The starting design, a minibinder of 85 residues, was modelled against an amino acid-binding protein, lying along the edge of a target strand and across a neighbouring helix.

Target sequence: MATELKVLQVSLEDRPGALADVAGAIAAAGINVEAVLAYSVGGQTEAHLAFVDGEAARSALEGAGHRVAGERNAFVVQMEDRVGALAELTQRLAGAGVNLSLTHLATNNRLLLSADDEGTLRSLV

Starting binder sequence: SVVAANFDFSDGWGSPASFDLNKVAKAYDKLLTEGPKVLGGADDYEFVAFDLMQDKDGNPYAIAAFRNKKDKSLEMAAYNLDDNS

This is the structural model for those sequences.
Amino acid sequence: MATELKVLQVSLEDRPGALADVAGAIAAAGINVEAVLAYSVGGQTEAHLAFVDGEAARSALEGAGHRVAGERNAFVVQMEDRVGALAELTQRLAGAGVNLSLTHLATNNRLLLSADDEGTLRSLV
Amino acid sequence: SVVAANFDFSDGWGSPASFDLNKVAKAYDKLLTEGPKVLGGADDYEFVAFDLMQDKDGNPYAIAAFRNKKDKSLEMAAYNLDDNS
Repeated sequence: MATELKVLQVSLEDRPGALADVAGAIAAAGINVEAVLAYSVGGQTEAHLAFVDGEAARSALEGAGHRVAGERNAFVVQMEDRVGALAELTQRLAGAGVNLSLTHLATNNRLLLSADDEGTLRSLV
Repeated sequence: SVVAANFDFSDGWGSPASFDLNKVAKAYDKLLTEGPKVLGGADDYEFVAFDLMQDKDGNPYAIAAFRNKKDKSLEMAAYNLDDNS
């Protein structure tokens, strides 16, 4: 099972159907998506889509005319189902000077993490 | 149906093992168009975030957060991904 994912930042037009068009391009390429979220910053909406094969996903999206505004590496960890597990992980990362830029759920109850200091994050997960 | 939602994450929330991206896209569209209406008015809310989750019984949901333009509070709406209506 892959421990690293590529998260693509895909610009969405401000209209119904924008995500459906992106989904269509991904489905046509036969690519599986590991996590989906979207949020708006400054009136601009971006979808964040996580893939095992980010190169294939980027090619499919750009080939269909979608703008991939960015990408980042993200790391998948299995969370222990106990009280305080997340707090212990985040305290360990903070102690190592890692500033997380993304924390989110991935498929199969895994935690998806990203940070500007990818090397240090990789060593701790 | 889109409904106003409060999720209690203390009860072992999670994510689906996999999901149908076409259903996700439909849910996104439904939440964008109907969420503000259900929460209190189509022009009173601005979209903030969209995500997926699964309750403890395995029911998959799409959720969207909206900011109430008047008081800046965040409110959530949800759509069951297995809802075919």

The binder's first strand paired with the target through backbone hydrogen bonds, Val48 to target Ser40 and Phe50 to target Ala38. Its first helix rested against target Leu12, Leu19, Ala20 and Ala23, while the loop bearing Trp13, Ser15 and Phe19 reached the target stretch from Leu105 to Asn109. All structures and binding effects here came from computation, not measurement.

The first step combined Ala4→Leu, at a loop position without steady contact, and Phe47→Leu, whose ring had lain against target Tyr39 and Ser40. Should both swaps be made, the prediction ran, recognition would deteriorate. No reliable pose emerged. Leucine may have covered the strand less well than a flat ring, though neither swap was tested separately.

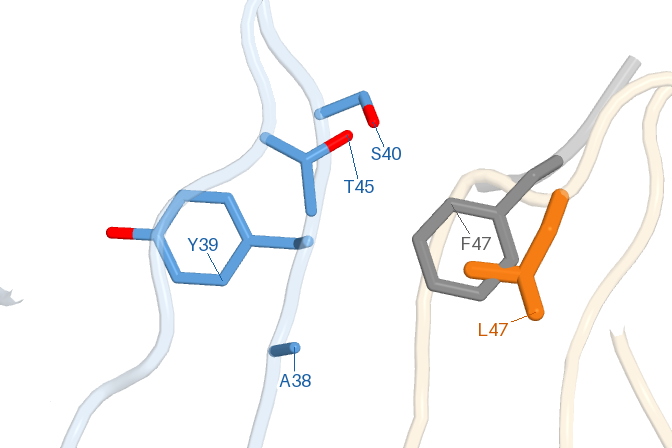
Phe47→Leu beside target Ala38, Tyr39, Ser40 and Thr45, with the old side chain gray, the new one orange and target residues blue. Only one of the repeated predictions is pictured each time, with dashes for its possible hydrogen bonds; the text counts only contacts that most of the models share.

Gly14→Tyr altered a loop residue that had grazed target Leu105 and Asn109. This binder was predicted to outbind the starting design by a wide margin, and became the working design. The tyrosine made no steady contact, but neighbouring Trp13 now met target Thr103 and hydrogen-bonded to His104. Replacing flexible glycine perhaps steadied the loop.

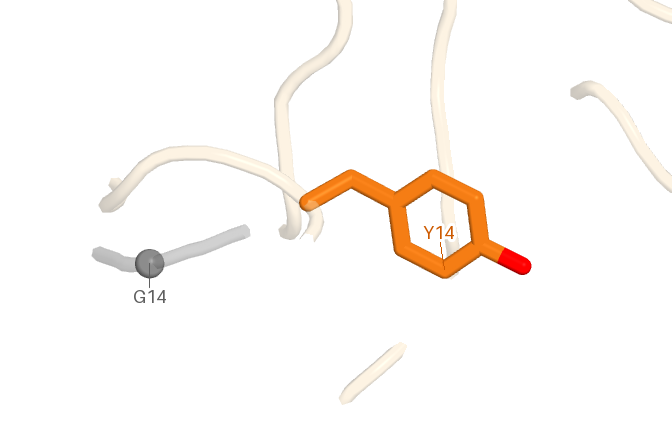
Gly14→Tyr, with the old binder laid onto the new pose and no target residue near enough to draw.

Tyr14→Gln then replaced that ring, which had no lasting target partner. The variant's computed affinity fell sharply relative to the working design. Glutamine brushed target Leu105 and Asn109, and Ser15 gained a backbone hydrogen bond, but Trp13 lost target Thr103 and His104. In this setting, tyrosine apparently supported a loop arrangement that glutamine did not.

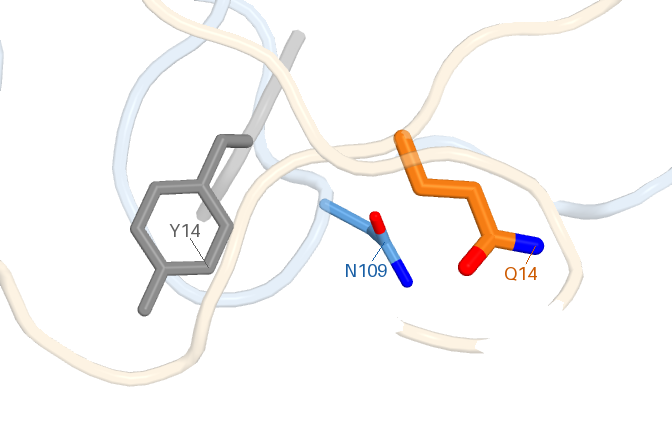
Tyr14→Gln near target Asn109, with the old binder laid onto the new pose.

Ala49→Arg lengthened a strand residue that had skimmed target Ala38 and Tyr39. Given this swap, the variant was expected to fall short of the working design. Arginine lay against Tyr39, but the binder lost Trp13's hydrogen bond to target His104 and Phe47's contact with target Thr45. Here the added contact seemed not to repay those losses.

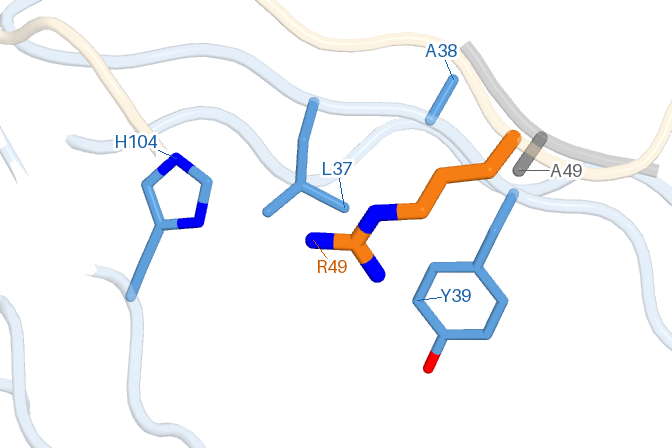
Ala49→Arg among target Leu37, Ala38, Tyr39 and His104.

Ser15→Val, Tyr28→Phe and Lys72→Gly came together. The serine had hydrogen-bonded to the backbone of target Ala106, Asn108 and Asn109, the tyrosine had touched target Leu12 and Leu19, and the lysine had no steady partner. Predicted recognition deteriorated greatly. Phe28 kept its contacts, but Val15 merely leaned on Ala106, and Trp13 left target Thr103 and His104. The missing serine hydroxyl was a plausible cause, though not isolated in this step.

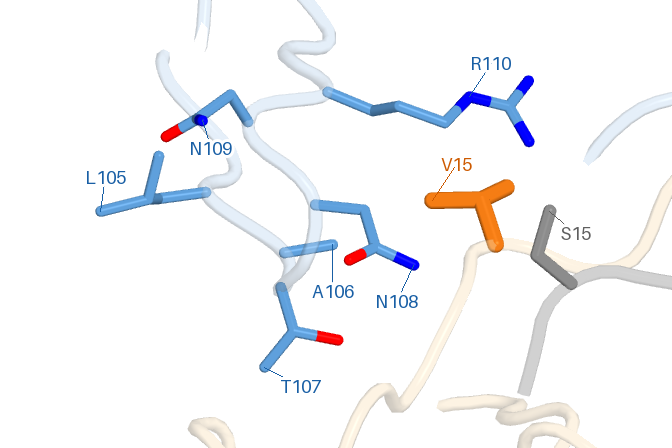
Ser15→Val beside the target stretch from Leu105 to Arg110.

Leu21→Asp and Thr33→Ser changed the binder's first helix, where leucine had nestled against target Ala23, Ile26 and Val33, and threonine against target Pro16. This binder was predicted to underperform the working design badly, and its placement was uncertain. Burying a carboxylate among nonpolar side chains is costly, which made aspartate the likelier cause.

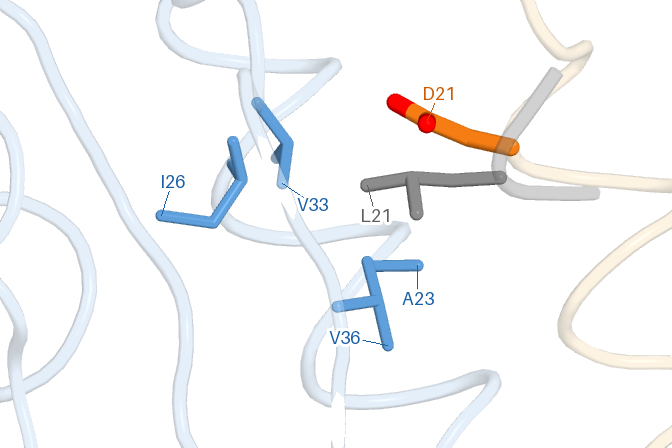
Leu21→Asp facing target Ala23, Ile26, Val33 and Val36.

Ala25→Phe was paired with Asp51→Thr. The alanine had sat against target Leu19 and Ala20, and the aspartate had hydrogen-bonded to target His104. Modelled affinity dropped far below that of the working design, with no dependable pose. A ring may not have fitted where a methyl group lay between helices, and the polar contact may also have been missed.

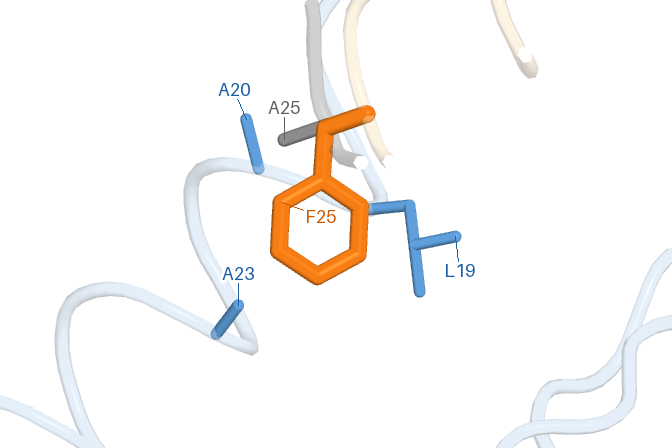
Ala25→Phe next to target Leu19, Ala20 and Ala23.

The next step made Pro16→Lys, Ala17→Arg and Leu21→Met. The proline had shared a backbone hydrogen bond with target Asn108, the alanine had grazed target Thr107 and Asn108, and the leucine had touched target Ala23, Ile26 and Val33. The variant was expected to fall far short of the working design. Methionine kept leucine's partners, but the pose shifted, Lys16 made no steady contact, and Trp13 lost target Thr103 and His104. Removing proline may have loosened the loop.

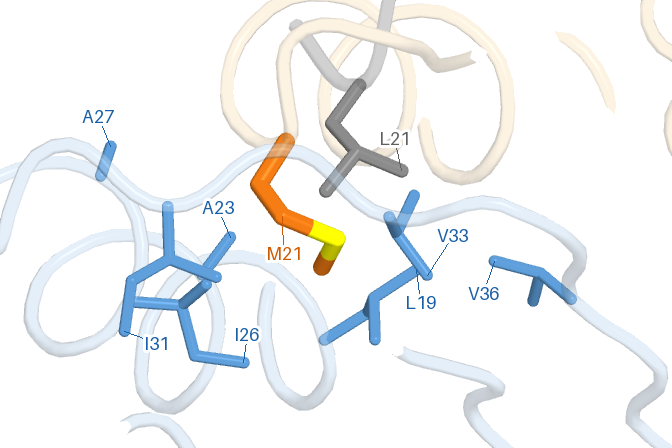
Leu21→Met near target Leu19, Ala23, Ile26, Val33 and Val36.

Phe19→Tyr was tried with Leu21→Met and Ala49→Arg. The phenylalanine had spanned target Val33 to Val36 and Thr107, the leucine had filled the patch by target Ile26, and the alanine had skimmed the target strand. Recognition was predicted to improve, and all three swaps entered the working design. Tyr19 lay against target Glu34 and Thr107, Met21 and Phe50 reached target Val36, and Arg49 met target Leu37 and Tyr39. Ser15 gained contacts, although Trp13 lost target Thr103 and His104. Repacking along the strand may have helped, but no single swap could be credited.

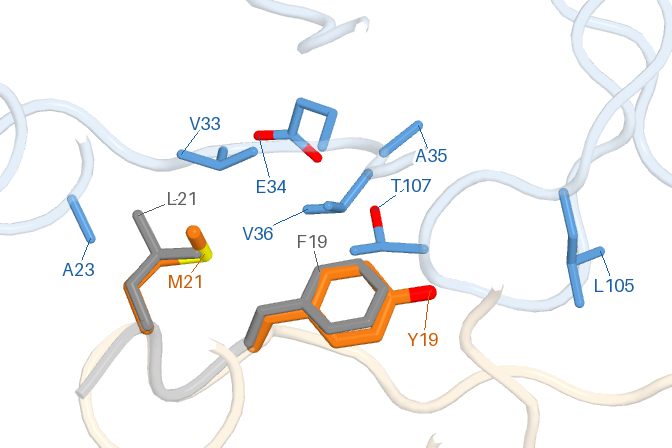
Phe19→Tyr and Leu21→Met near target Ala23, Val33, Glu34, Val36 and Thr107.

Tyr28→Phe returned alongside Pro60→Arg and Met76→Phe. Only the tyrosine had steadily touched the target, at Leu12 and Leu19. The resulting binder underperformed the working design by a large predicted margin. Phe28 retained both leucines, while Ser15 lost a backbone hydrogen bond to target Asn109 and Phe50 left target Val36. These changes hardly explained so large a drop; the swaps outside the interface may have disturbed the fold.

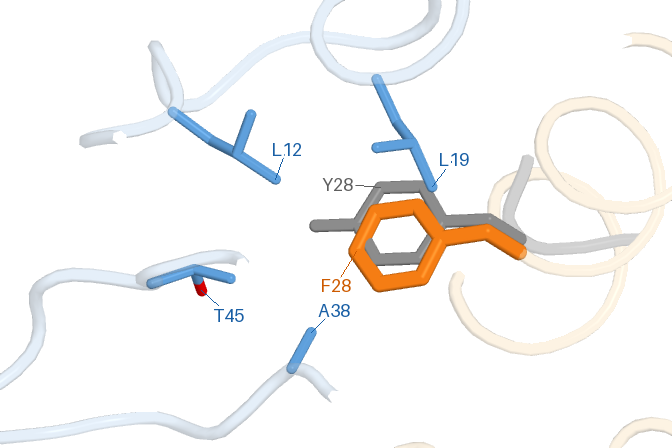
Tyr28→Phe among target Leu12, Leu19, Ala38 and Thr45.

Tyr14→Gln was next combined with Asp51→Glu. By then the tyrosine hydrogen-bonded to target Asp81, and the aspartate only grazed target Leu37. Computed affinity increased, and both swaps were carried into the working design. Gln14 brushed target Leu105 and Asn109, Glu51 lay loosely by target Val36, Leu37 and His104, and Phe47 gained target Ala38. Such light contacts left the gain unexplained. Glutamine had fared badly earlier, so its effect seemed to depend on the surrounding sequence, or to be offset by glutamate.

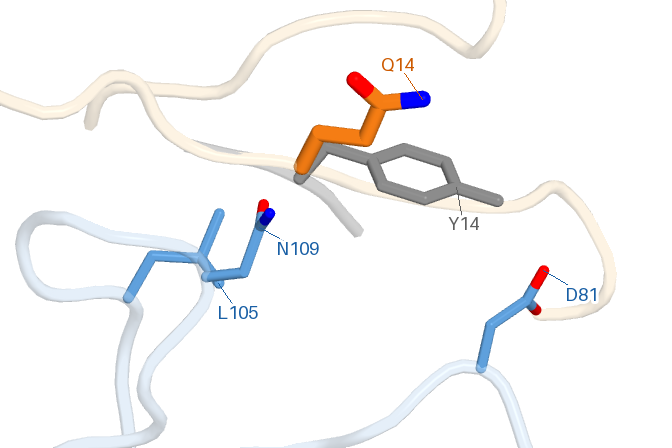
Tyr14→Gln near target Asp81, Leu105 and Asn109.

Val24→Ile added a carbon to a helix residue in faint contact with target Leu19 and Val36. Given that addition, the variant was expected to bind less well than the working design. Isoleucine settled against Val36 while the binder's Phe50 lost it, suggesting that the two competed for limited space.

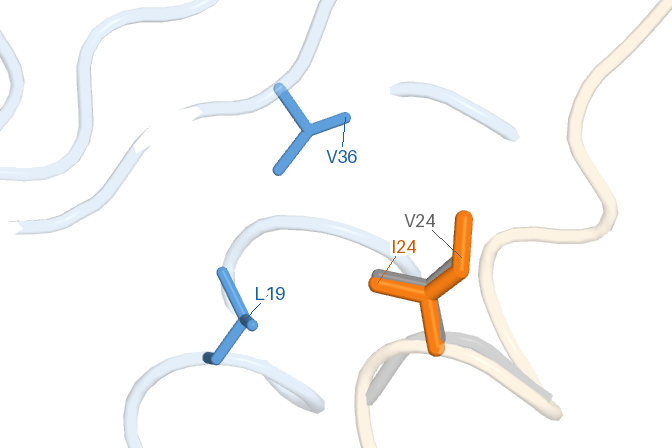
Val24→Ile beside target Leu19 and Val36.

Ser18→Thr, Ala25→Leu and Asp29→Glu each enlarged a side chain. The serine had grazed target Thr107, the alanine had rested on target Leu19 and Ala20, and the aspartate had touched target Pro16 and hydrogen-bonded to the backbone of target Gly17. Recognition was predicted to deteriorate severely, and no convincing pose was found. As with phenylalanine earlier, bulk at position 25 was a reasonable suspect, though it again came with other swaps.

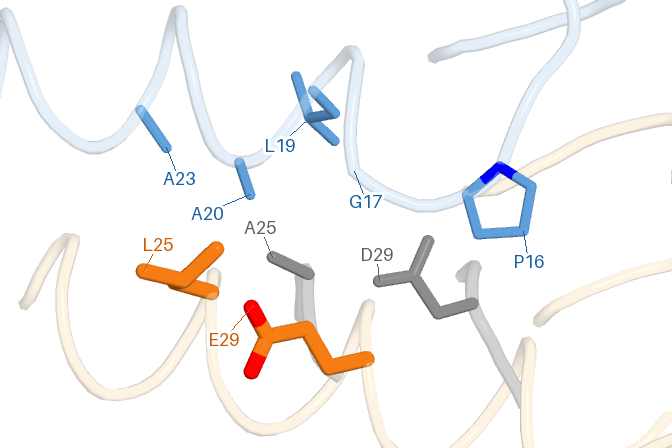
Ala25→Leu and Asp29→Glu facing target Pro16, Gly17, Leu19, Ala20 and Ala23.

Val48→Ala trimmed a strand residue that had paired with target Ser40 through its backbone. This binder roughly matched the working design in predicted binding, and valine was retained. The hydrogen bond survived, although Phe50 lost its packing against target Ala38. A contact made by the main chain probably asked little of the side chain.

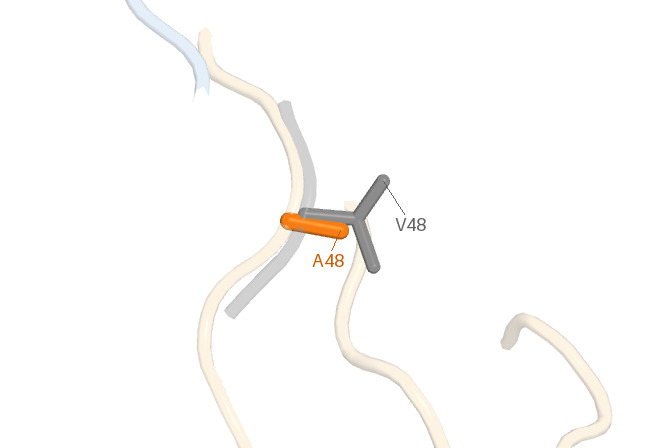
Val48→Ala, with no target residue near enough to draw.

Trp13→Met, Tyr19→Glu and Asp29→Leu removed two rings and a carboxylate. Their respective target partners had been Met79 and Leu105, Glu34 and Thr107, and Pro16 and Gly17. Modelled affinity decreased relative to the working design. The pose shifted, with Met13 and Glu19 forming backbone hydrogen bonds to target Thr107 and Val33. Leu29 could not bond to Gly17, and Ser15 lost its hydrogen bonds to the target. The rings may have been holding the loop in register.

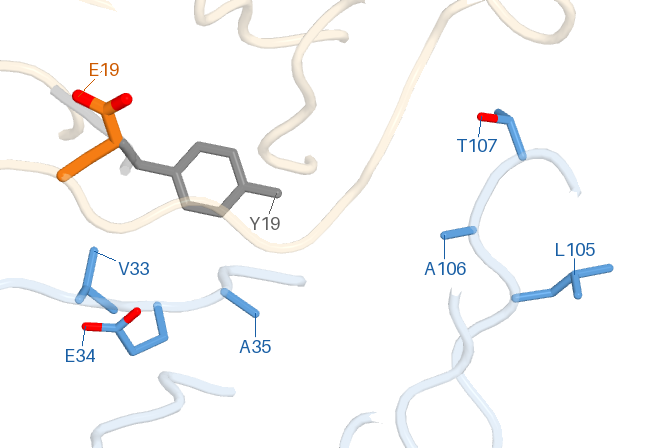
Tyr19→Glu near target Val33, Glu34, Ala35 and Leu105 to Thr107.

Ser15→Val was then made alone, where serine had touched target Leu105 and hydrogen-bonded to Ala106, Asn108 and Asn109. The variant was expected to fall well short of the working design, a large loss. Valine lay against Leu105 and Ala106 without those bonds, the binder's Pro16 lost its bond to Asn108, and Phe50 lost packing contacts. The small hydroxyl side chain apparently anchored the loop in a way that branched, nonpolar valine could not.

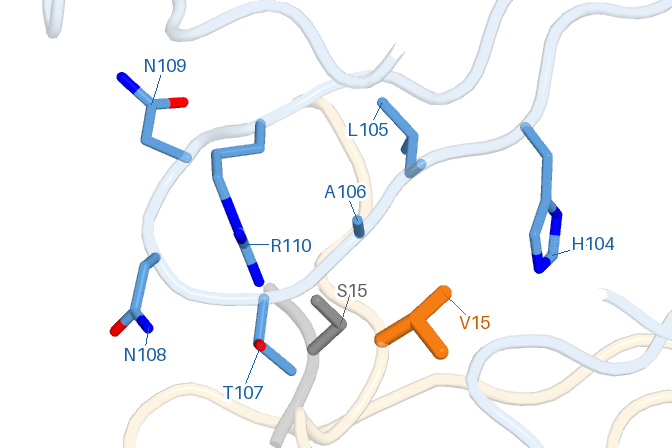
Ser15→Val against the target stretch from His104 to Arg110.

Glu51→Lys reversed a charge lying loosely by target Val36, Leu37 and His104. Should this swap be made, the model indicated, recognition would weaken. Lysine kept the same faint contacts, but Phe50 lost its packing against target Val36 and Ala38. An acid may have suited the vicinity of His104 better, although the contacts showed no direct cause.

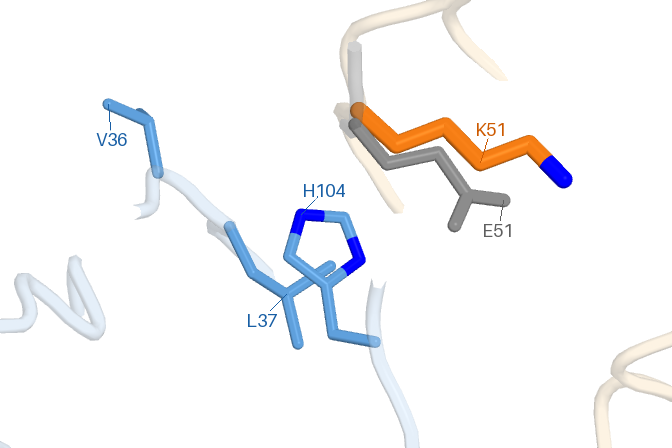
Glu51→Lys near target Val36, Leu37 and His104.

Asp29→Glu, on its own, lengthened the acid that had touched target Pro16 and hydrogen-bonded to the backbone of Gly17. This binder was predicted to be about level with the working design, which kept aspartate. Glutamate preserved both contacts, so either acid seemed able to serve. The earlier three-swap loss involving Glu29 therefore more likely arose at position 18 or 25.

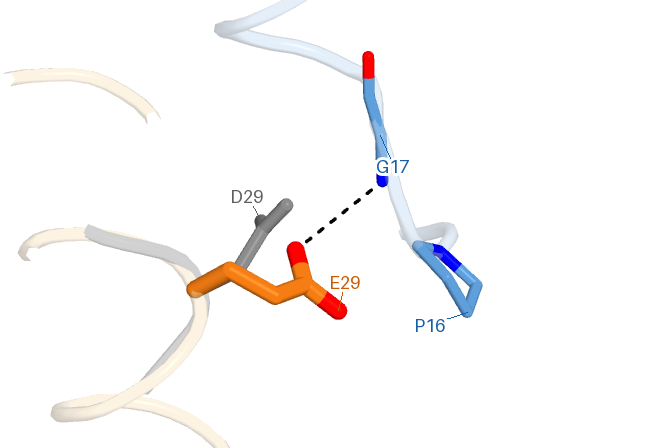
Asp29→Glu beside target Pro16 and Gly17.

The best design overall carried Gly14→Gln, Phe19→Tyr, Leu21→Met, Ala49→Arg and Asp51→Glu. It was predicted to bind far better than the start, with a confidently modelled interface.

Final binder sequence: SVVAANFDFSDGWQSPASYDMNKVAKAYDKLLTEGPKVLGGADDYEFVRFELMQDKDGNPYAIAAFRNKKDKSLEMAAYNLDDNS

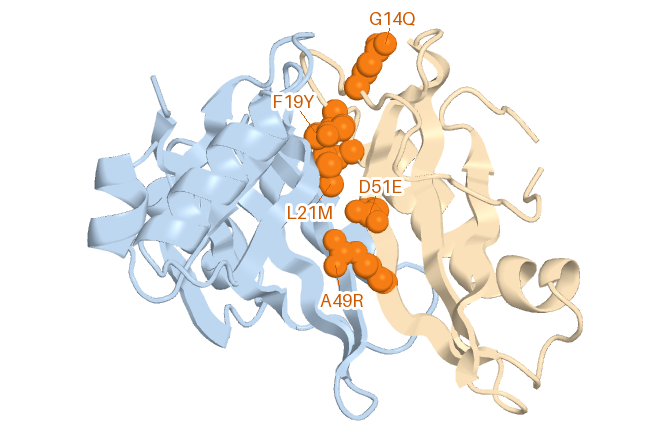
The final complex, with the target pale blue, the binder pale orange and side chains differing from the start as orange spheres.

For this target, the predictions favored a binder that joined strand pairing and close helix packing to an anchored loop. The clearest side-chain preference was for binder Ser15, hydrogen-bonding to the backbone of target Ala106, Asn108 and Asn109. Trp13, Pro16 and an aromatic residue at 19 accompanied it in every improved design, though none was tested alone. Position 14 mattered, but its preference appeared to vary with context.

On the binder's helix, the predictions favored a nonpolar residue at 21, a small one at 25, valine over isoleucine at 24 and either acid at 29, with Tyr28 retained against the target's leucines. On its strand, the backbones of residues 48 and 50 carried the pairing, with the rings of Phe47 and Phe50 adding packing. Glutamate was preferred to lysine at 51, and Arg49 featured in a gain only alongside other swaps.

The predictions argued against removing the hydroxyl at 15, crowding Phe50 away from target Val36 or putting a positive charge at 51. Less certainly, because these changes came in combinations, they also argued against an acid at 21, bulk at 25 and loss of the loop's proline or aromatic rings.